# Exploring an antibody interface with a bacterial SnoaL-like protein

The target was a bacterial SnoaL-like domain-containing protein: MTRIEQNKQIVNAAFDHAEKGNLEGFLKALSQDFKWTTTGSTGVSGTYDVQGLINEYFPKITASFESMPVIVPDKIIADENHVIRLGHGEGGVAKNGLEYNNIYCFVIEVENEKIKSITEYCDTALVEKAELGQYQISEN

The starting antibody Fv, with its heavy chain (HC) and light chain (LC) each numbered sequentially, was: VH: EVQLQQSGTVLARPGASVKMSCEASGYTNFFMSMHWVKQRPGQGLEWIGAIHPVYGDTSYIQKFKGKAKLTAVTSTTSVYMELSSLTNEDSAVYYCTLKPNPRGPLYWGQGTLVTVSA VL: EIVLTQSPVTLSVTPGDSVSLSCRASRDLKNRLHWFQQTSHESPRLLIKYISKLESGIPSRFSGSGSGTDFTLSINSVETEDFGMYFCQQVYNGKRTFGGGTKLEIK

The predicted pose of the binder on its target:
């Protein structure tokens, strides 16, 4: 199996874990210095290490949706160090009632058979219409 | 396939408290919240509240604030509801519900019957 | 908190009749109004979401309409399996309320 094919399989397995909500499986695919970046200047935009992803980004995401979109892959392109994963959302509904089915480009760096970074590009106008990251997170 | 298993029937006295459980079997999505619904015999449905089983974030309808308390253990598969200061009005079947896939079905537990009598 | 008022409380009809069930909200719901059906032996099921969108597997004799604070569930030519309880539900900021229900019963 080529390194390019291996990189695609590593990324697809990680996204399958995320889709199924298997956080432990997703995190095991990540390098120790992993970074997640959601681009733009929206309420959910930023760069997060693993701790920030779990403690800051994911709470904002869960607070934003009545129905979480499933991200369906449309095209996967890879080289020796990167995977580009194009996809679209299905079944998403924001808490304000807006159907939220965004279009995504994930730029993913793979190093030493681990995911080193994921950078998410999407339609930020839809993010803002859906008010993602702008909903109150409840207190315990 | 996801199944929601609830704890068994409770007989209680007025003024007591009861704690019931809901356990999801099968794989559930980390991002989904567990919801609780009350149904008194021959009557309608009342949404009580929801809890995110990992973050512990809760929301309640005003009527049930102070009456119901939702908690979760470290696992993403089990949640609890405690009802306090029980009265006859609390006699009902209590359901937990979960929608683990946005394009999939809404799952219901089998219900927990609570009977409050002197 | 948002209150949903359903009317009538009970509606007695013969199979083949067409009926409309009303749900009125205490404030503007925009599109966040859903309808549930409950037969005597089962958990409720989602019938219509977002005012007028049929859930998968629901017969086309069911339809929903309305806007703002006034919403209607219509059943064109009631069938024997349609008898039971119907509840509207609203969702606002993650919180849900159900209406009191309408009982559809055979005349």
């Amino acid at each position: 199996m080529t390194r390019i094919e291996q990189n695609k399989q590593i990324v697809n397995a990680a996204f399958d874990h995320a889709e199924k909500g298997n956080l432990e499986g997703f995190l095991k695919a990540l390098s120790q210095d992993f970074k997640w970046t959601t681009t733009g200047s929206t309420g959910v935009s930023g760069t997060y290490d693993v701790q920030g992803l779990i403690n800051e980004y994911f709470p904002k995401i869960t607070a934003s949706f009545e129905s979480m979109p499933v991200i369906v892959p449309d095209k996967i392109i890879a080289d020796e160090n990167h995977v580009i994963r194009l996809g679209h959302g299905e079944g998403g509904v924001a808490k304000n009632g807006l159907e939220y089915n965004n279009i995504y480009c994930f730029v993913i760096e793979v190093e030493n058979e681990k995911i080193k970074s994921i950078t998410e590009y999407c339609d930020t106008a839809l993010v803002e219409k859906a008010e993602l990251g702008q909903y109150q997170i409840s207190e315990n | 396939e996801v199944q929601l298993q609830q704890s068994g029937t409770v007989l209680a006295r007025p003024g007591a408290s009861v704690k019931m459980s809901c356990e999801a079997s099968g794989y559930t999505n980390f991002f989904m919240s567990m919801h609780w619904v009350k149904q008194r015999p021959g009557q309608g449905l009342e949404w009580i509240g929801a809890i995110h089983p990992v973050y512990g974030d809760t929301s309640y309808i005003q009527k049930f604030k102070g009456k119901a308390k939702l908690t979760a253990v470290t696992s993403t598969t089990s949640v609890y509801m405690e009802l306090s200061s029980l009265t006859n009005e609390d006699s009902a079947v209590y359901y937990c519900t979960l929608k683990p896939n946005p394009r999939g079905p809404l799952y219901w537990g089998q219900g927990t019957l609570v009977t409050v009598s002197a | 908190e948002i209150v949903l008022t359903q009317s009538p409380v009970t509606l007695s009809v013969t199979p083949g009749d067409s009926v409309s069930l009303s749900c009125r909200a205490s404030r503007d719901l925009k599109n966040r109004l859903h309808w549930f059906q409950q037969t005597s032996h089962e958990s409720p099921r989602l019938l219509i979401k977002y005012i007028s969108k049929l859930e998968s597997g629901i017969p086309s004799r069911f339809s929903g309409s309305g806007s703002g604070t006034d919403f209607t569930l219509s059943i064109n030519s009631v069938e024997t399996e349609d008898f039971g309880m119907y509840f509207c539900q609203q969702v606002y900021n993650g919180k849900r309320t159900f209406g009191g229900g309408t009982k559809l019963e055979i005349k």

Every structure and outcome here was predicted by a model, and none has been tested by experiment.

## 1. HC P102I/LC K53E

Let's begin with HC P102I/LC K53E, which ranked far worse than the starting design, our first template. HC P102, in CDR-H3, had rested against target M68 and V70, while LC K53, in CDR-L2, had formed a salt bridge with target E99. The model could not place the mutant with confidence. Losing proline may have loosened the loop, and glutamate may have repelled target E99, but the two effects could not be separated.

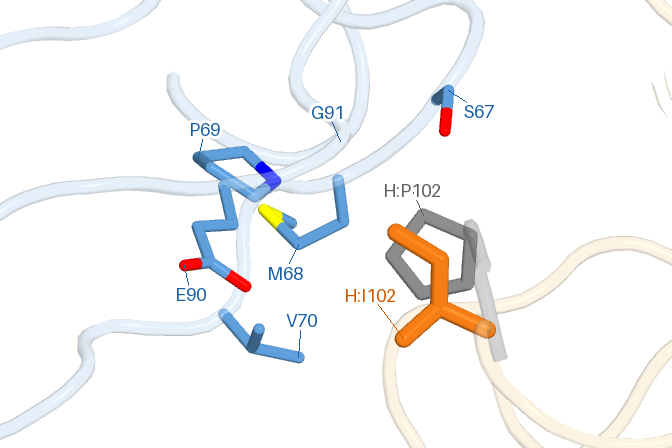
HC P102I near target M68 and V70, with the old side chain gray, the new one orange and target residues blue. The close-ups each come from a single predicted structure, whose polar contacts are dashed; only those that persist from model to model count as bonds in the text.

## 2. HC G104S/LC N93Y

HC G104S/LC N93Y ranked better and became the template. In CDR-L3, LC N93 had made no lasting contact, whereas tyrosine reached target K95, N96 and Y135. HC position 104, in CDR-H3, had no steady partner before or after, although nearby HC P102 gained target G91. A broad aromatic ring covering unused loop surface was the likelier explanation, but the serine may have contributed.

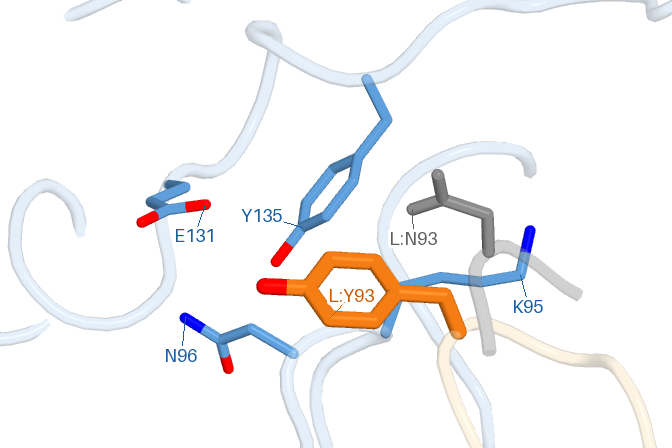
LC N93Y with target K95, N96, E131 and Y135.

## 3. HC T28Q/F30Q

With HC T28Q/F30Q, both in CDR-H1, the antibody was far less likely to bind, by the model. HC T28 had only grazed target K20, G21 and N22, but HC F30 had nestled against target G21, L23 and F58. No reliable pose emerged. A flexible, polar glutamine was probably a poor substitute for a phenyl ring on that greasy patch.

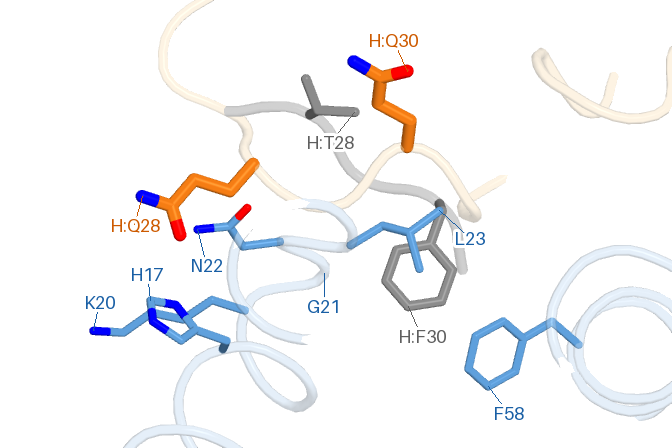
HC T28Q/F30Q laid onto the template's pose, near target G21, N22, L23 and F58.

## 4. HC N101I/LC K95Y

Next came HC N101I/LC K95Y, and the ranking fell sharply. HC N101, in CDR-H3, had lightly brushed target E19 and V70, and LC K95, in CDR-L3, had paired with the negative charge of target E139. Tyrosine could not supply that salt bridge, and isoleucine may have disturbed CDR-H3. With the mutant's placement uncertain, both explanations remained open.

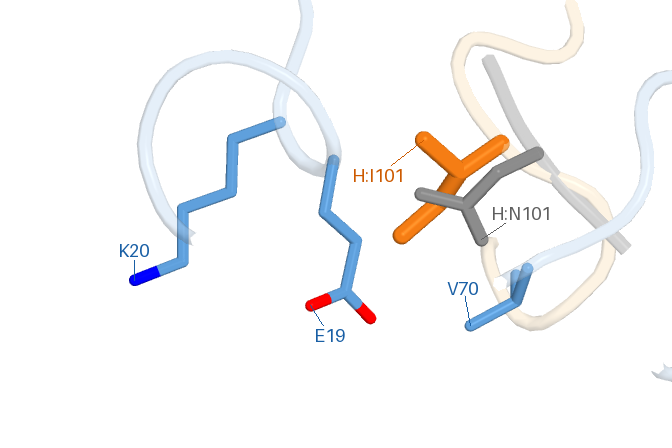
HC N101I beside target E19, K20 and V70.

## 5. HC F30Q/S59K

The mutant HC F30Q/S59K ranked far worse than the template. HC S59, in CDR-H2, had sat at the fringe of target E139, where you might expect a lysine to be welcome. Yet the model found no convincing complex. Both mutants carrying HC F30Q had now fared badly, which pointed to the loss of the ring against target L23 and F58, although that replacement was never tested alone.

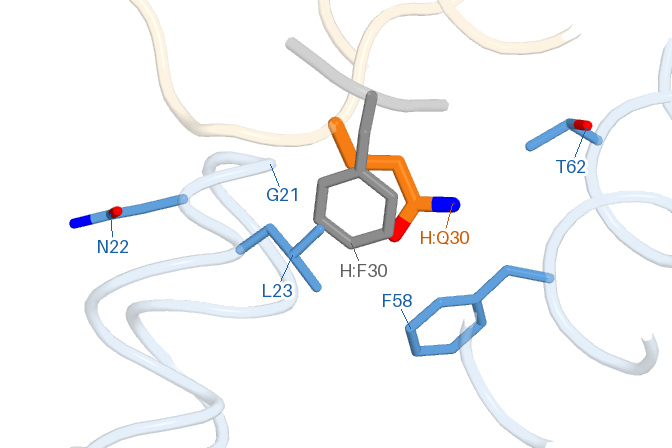
HC F30Q superimposed on the template's pose, with target G21, L23 and F58.

## 6. HC T28D/P102I

HC T28D/P102I made binding much less likely, by the model. HC T28 had been marginal to the interface, while HC P102 had fitted against target M68, V70 and G91. There was no trustworthy pose to inspect. Suspicion fell on the loss of proline, whose compact ring restrains the backbone as isoleucine cannot, but the aspartate could not be cleared.

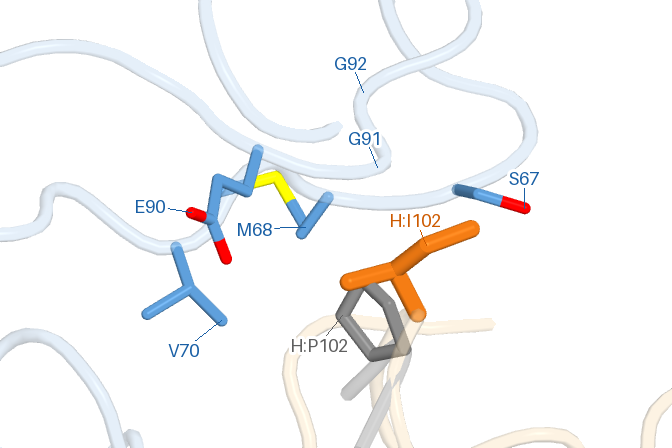
HC P102I among target M68, V70 and G91.

## 7. HC D57A/P102I

HC D57A/P102I ranked worse, so the template stayed. This time we had a pose to read: HC I102 kept target V70 but lost M68 and G91, suggesting that a bigger hydrophobic side chain fitted less well than proline. In CDR-H2, HC A57 retained the aspartate's contact with target I137 and added S138, and HC Y55 also reached target I137. Meanwhile, HC F31 and H52 let go of target T62, and framework residue HC K65 lost its salt bridge to target E139.

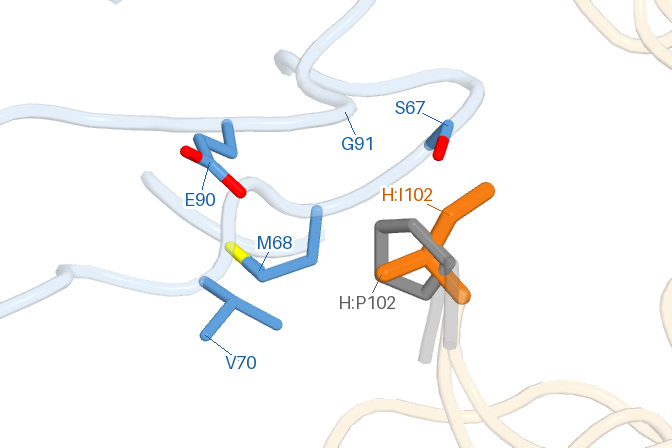
HC P102I with target S67, M68, V70, E90 and G91.

## 8. HC F30I/Y55D

For HC F30I/Y55D, the result was a far worse ranking. HC Y55, in CDR-H2, had lain against target P59 and hydrogen-bonded to the backbone of target I54. Aspartate was probably too short and too charged for that role. Isoleucine kept HC position 30 hydrophobic, but lacked the flat face that had met target L23 and F58. The model settled on no dependable arrangement, and either missing ring could have been responsible.

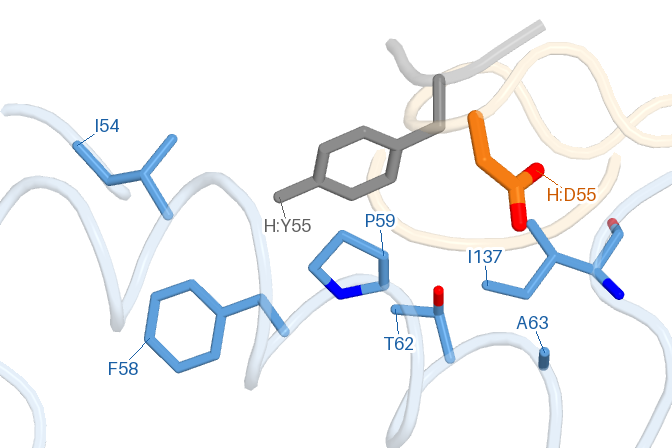
HC Y55D overlaid on the template's pose, near target I54, F58 and P59.

## 9. HC F31L/LC G94D

The model judged HC F31L/LC G94D far less likely to bind. HC F31, in CDR-H1, had spanned target G21, F58, T62 and M68, while LC G94, in CDR-L3, had just skimmed target E66 and K95. Without a credible pose, we could only infer that leucine covered less of the hydrophobic surface, or that aspartate brought unwelcome bulk and charge near target E66.

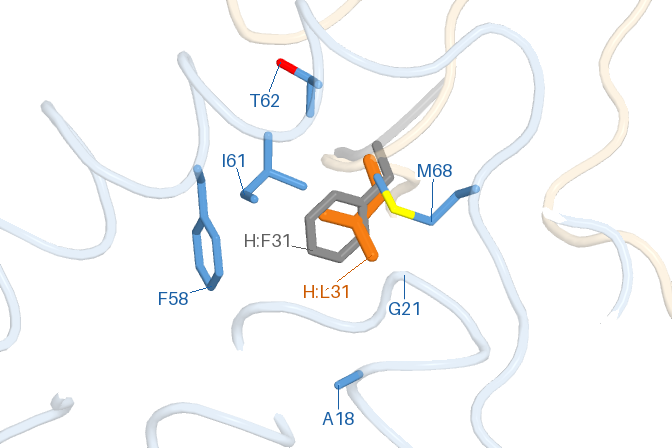
HC F31L amid target G21, F58, T62 and M68.

## 10. HC F31L/R103K

Now consider HC F31L/R103K, which ranked worse. HC L31 held on to target G21 and T62 but lost the hydrophobic partners F58 and M68. In CDR-H3, HC R103 had formed salt bridges with target E19 and E90 and leaned on V70; lysine kept only the bridge to E90. HC F30 picked up target N22, evidently too little to compensate. Both replacements looked conservative, yet each seemed to sacrifice useful reach.

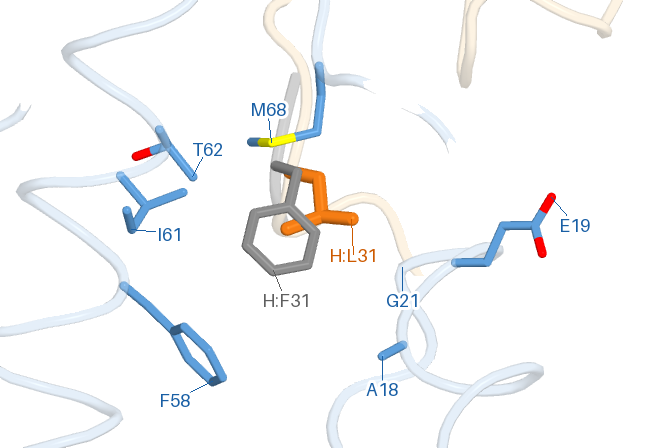
HC F31L with target A18, G21, F58, T62 and M68.

## 11. LC K53Y/G94W

LC K53Y/G94W landed far below the template in the ranking. Tyrosine removed the charge that had paired LC K53 with target E99, and tryptophan put a large ring where glycine had only just met target E66 and K95. The predicted placement was unreliable. Both mutants at LC G94 had done badly, perhaps because the loop needed glycine's size or flexibility, though each carried another replacement.

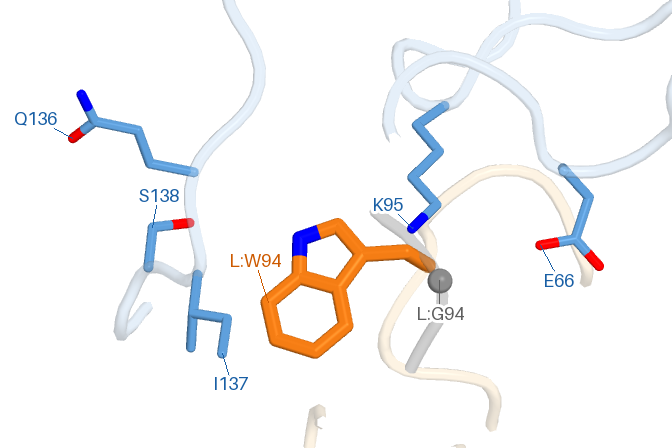
LC G94W near target E66, K95 and I137.

## 12. HC N29S/D57A

HC N29S/D57A was more likely to bind, by the model, and took over as the template. In CDR-H1, HC N29 had grazed target G21, and serine stayed peripheral, near target K20 and G21. HC A57 kept target I137 and added S138, while HC Y55 gained target I137. A small, uncharged side chain may have let CDR-H2 settle against this stretch.

As in mutant 7, HC F31 and H52 lost target T62, and HC K65 lost target E139. Those losses were therefore tolerable here, which strengthened the case against HC P102I in that earlier mutant.

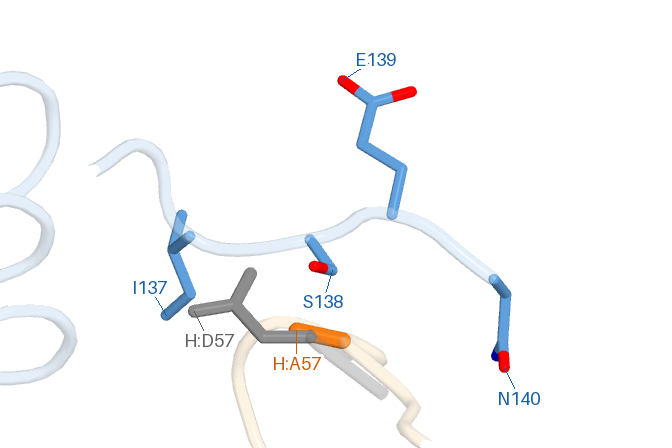
HC D57A alongside target I137, S138, E139 and N140.

## 13. HC A57E/LC Y93K

The ranking worsened with HC A57E/LC Y93K. Like the original aspartate, HC E57 touched target I137 without S138. LC K93 found no stable partner, giving up the tyrosine's hold on target K95, N96 and Y135, perhaps partly through repulsion from target K95. HC F31 and H52 regained target T62, and HC Y55 added target F58, but these gains apparently did not cover the losses.

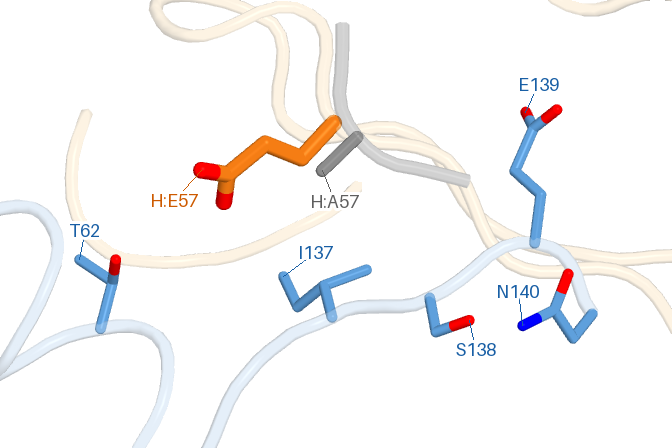
HC A57E with target T62, I137, S138 and E139.

## 14. HC G56L/LC Y50H

HC G56L/LC Y50H came out less likely to bind, by the model. Here the contacts offered no explanation. HC position 56, in CDR-H2, made no consistent contact as glycine or leucine, and LC position 50, in CDR-L2, met target V93 with either ring. Loop strain or histidine's smaller surface might have mattered.

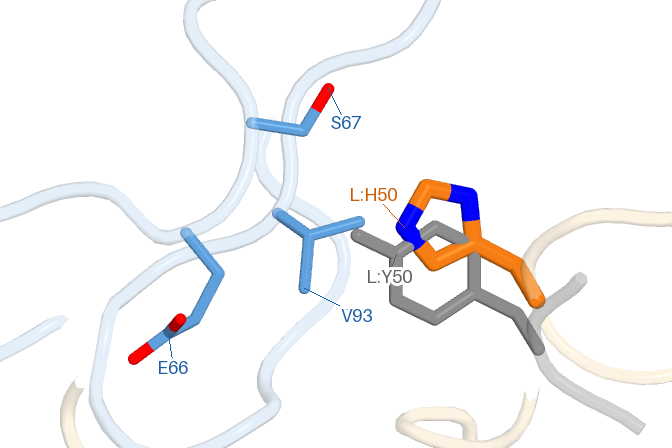
LC Y50H beside target E66, S67 and V93.

## 15. HC T28I/LC R32L

HC T28I/LC R32L ranked better and was carried forward as the template. In CDR-L1, leucine gave up the arginine's hydrogen bond to the backbone of target N96 but stayed against G97. HC I28, peripheral like the threonine, merely brushed target G21.

The gains appeared elsewhere: HC F31 met target G21, LC Y50 met target E66, and HC T58 formed a backbone-to-backbone hydrogen bond with target E139. HC P102 lost target G91. The shorter leucine may have allowed the antibody to reseat slightly, though neither replacement could be credited alone.

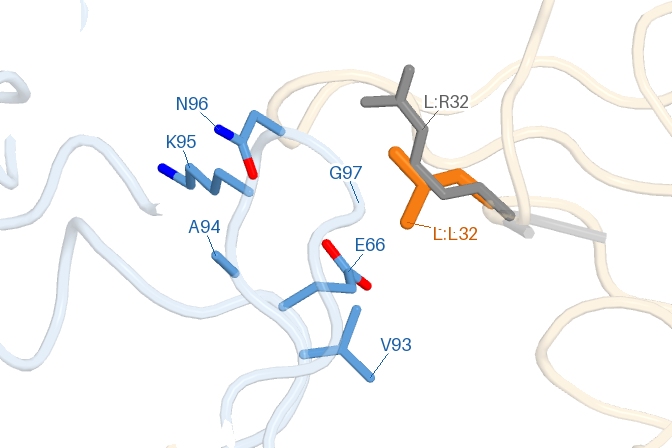
LC R32L near target V93, N96 and G97.

## 16. LC K30H/L32S

LC K30H/L32S, both in CDR-L1, ranked worse and was not kept. LC K30 had hydrogen-bonded to the backbone of target N96, which histidine scarcely reached. Serine likewise reduced the leucine's contact with target G97 to a light touch. LC Y92 gained target N96, but both new side chains seemed too short to hold this loop closely.

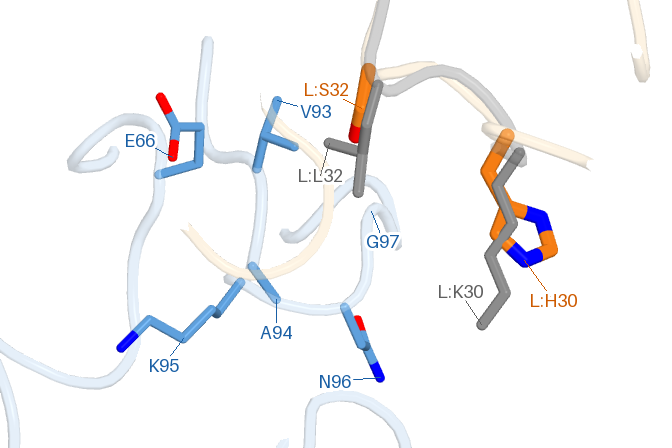
LC K30H/L32S with target K95, N96 and G97.

## What the predictions favored

The best design overall was mutant 15, which carried HC T28I/N29S/D57A/G104S and LC R32L/N93Y. It ranked far better than the start, and its interface was confidently predicted.

Its sequence was: VH: EVQLQQSGTVLARPGASVKMSCEASGYISFFMSMHWVKQRPGQGLEWIGAIHPVYGATSYIQKFKGKAKLTAVTSTTSVYMELSSLTNEDSAVYYCTLKPNPRSPLYWGQGTLVTVSA VL: EIVLTQSPVTLSVTPGDSVSLSCRASRDLKNLLHWFQQTSHESPRLLIKYISKLESGIPSRFSGSGSGTDFTLSINSVETEDFGMYFCQQVYYGKRTFGGGTKLEIK

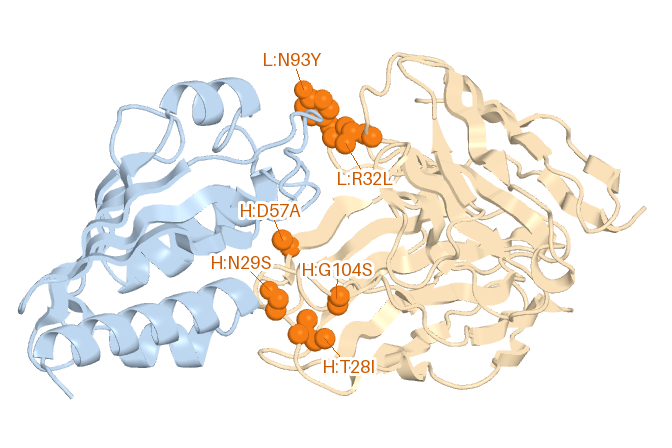
The whole final complex, with the target pale blue, the antibody pale orange and side chains that differ from the start as orange spheres.

So what did this target want? Because replacements came in pairs, each preference was an inference. On the heavy chain, the predictions favored aromatic rings: HC F30 and F31 over target G21, L23, F58 and M68, and HC Y55 at target I54, P59 and I137. They also favored a compact proline at HC 102 against target M68 and V70, and arginine at HC 103, which ended up bridged to target E19.

Around that core, they favored a small, neutral residue at HC 57 beside target I137 and S138, tyrosine at LC 93 against target N96 and Y135, and leucine at LC 32 on target G97. Long, basic side chains suited LC 30, 95 and 96, which met the target's N96 backbone, E139 and E66, respectively.

The things to avoid, by the model, were trading those rings for smaller or polar groups, replacing HC P102 with isoleucine, putting an acid at HC 57, enlarging the glycines at HC 56 or LC 94, and removing the positive charge at LC 53 or 95.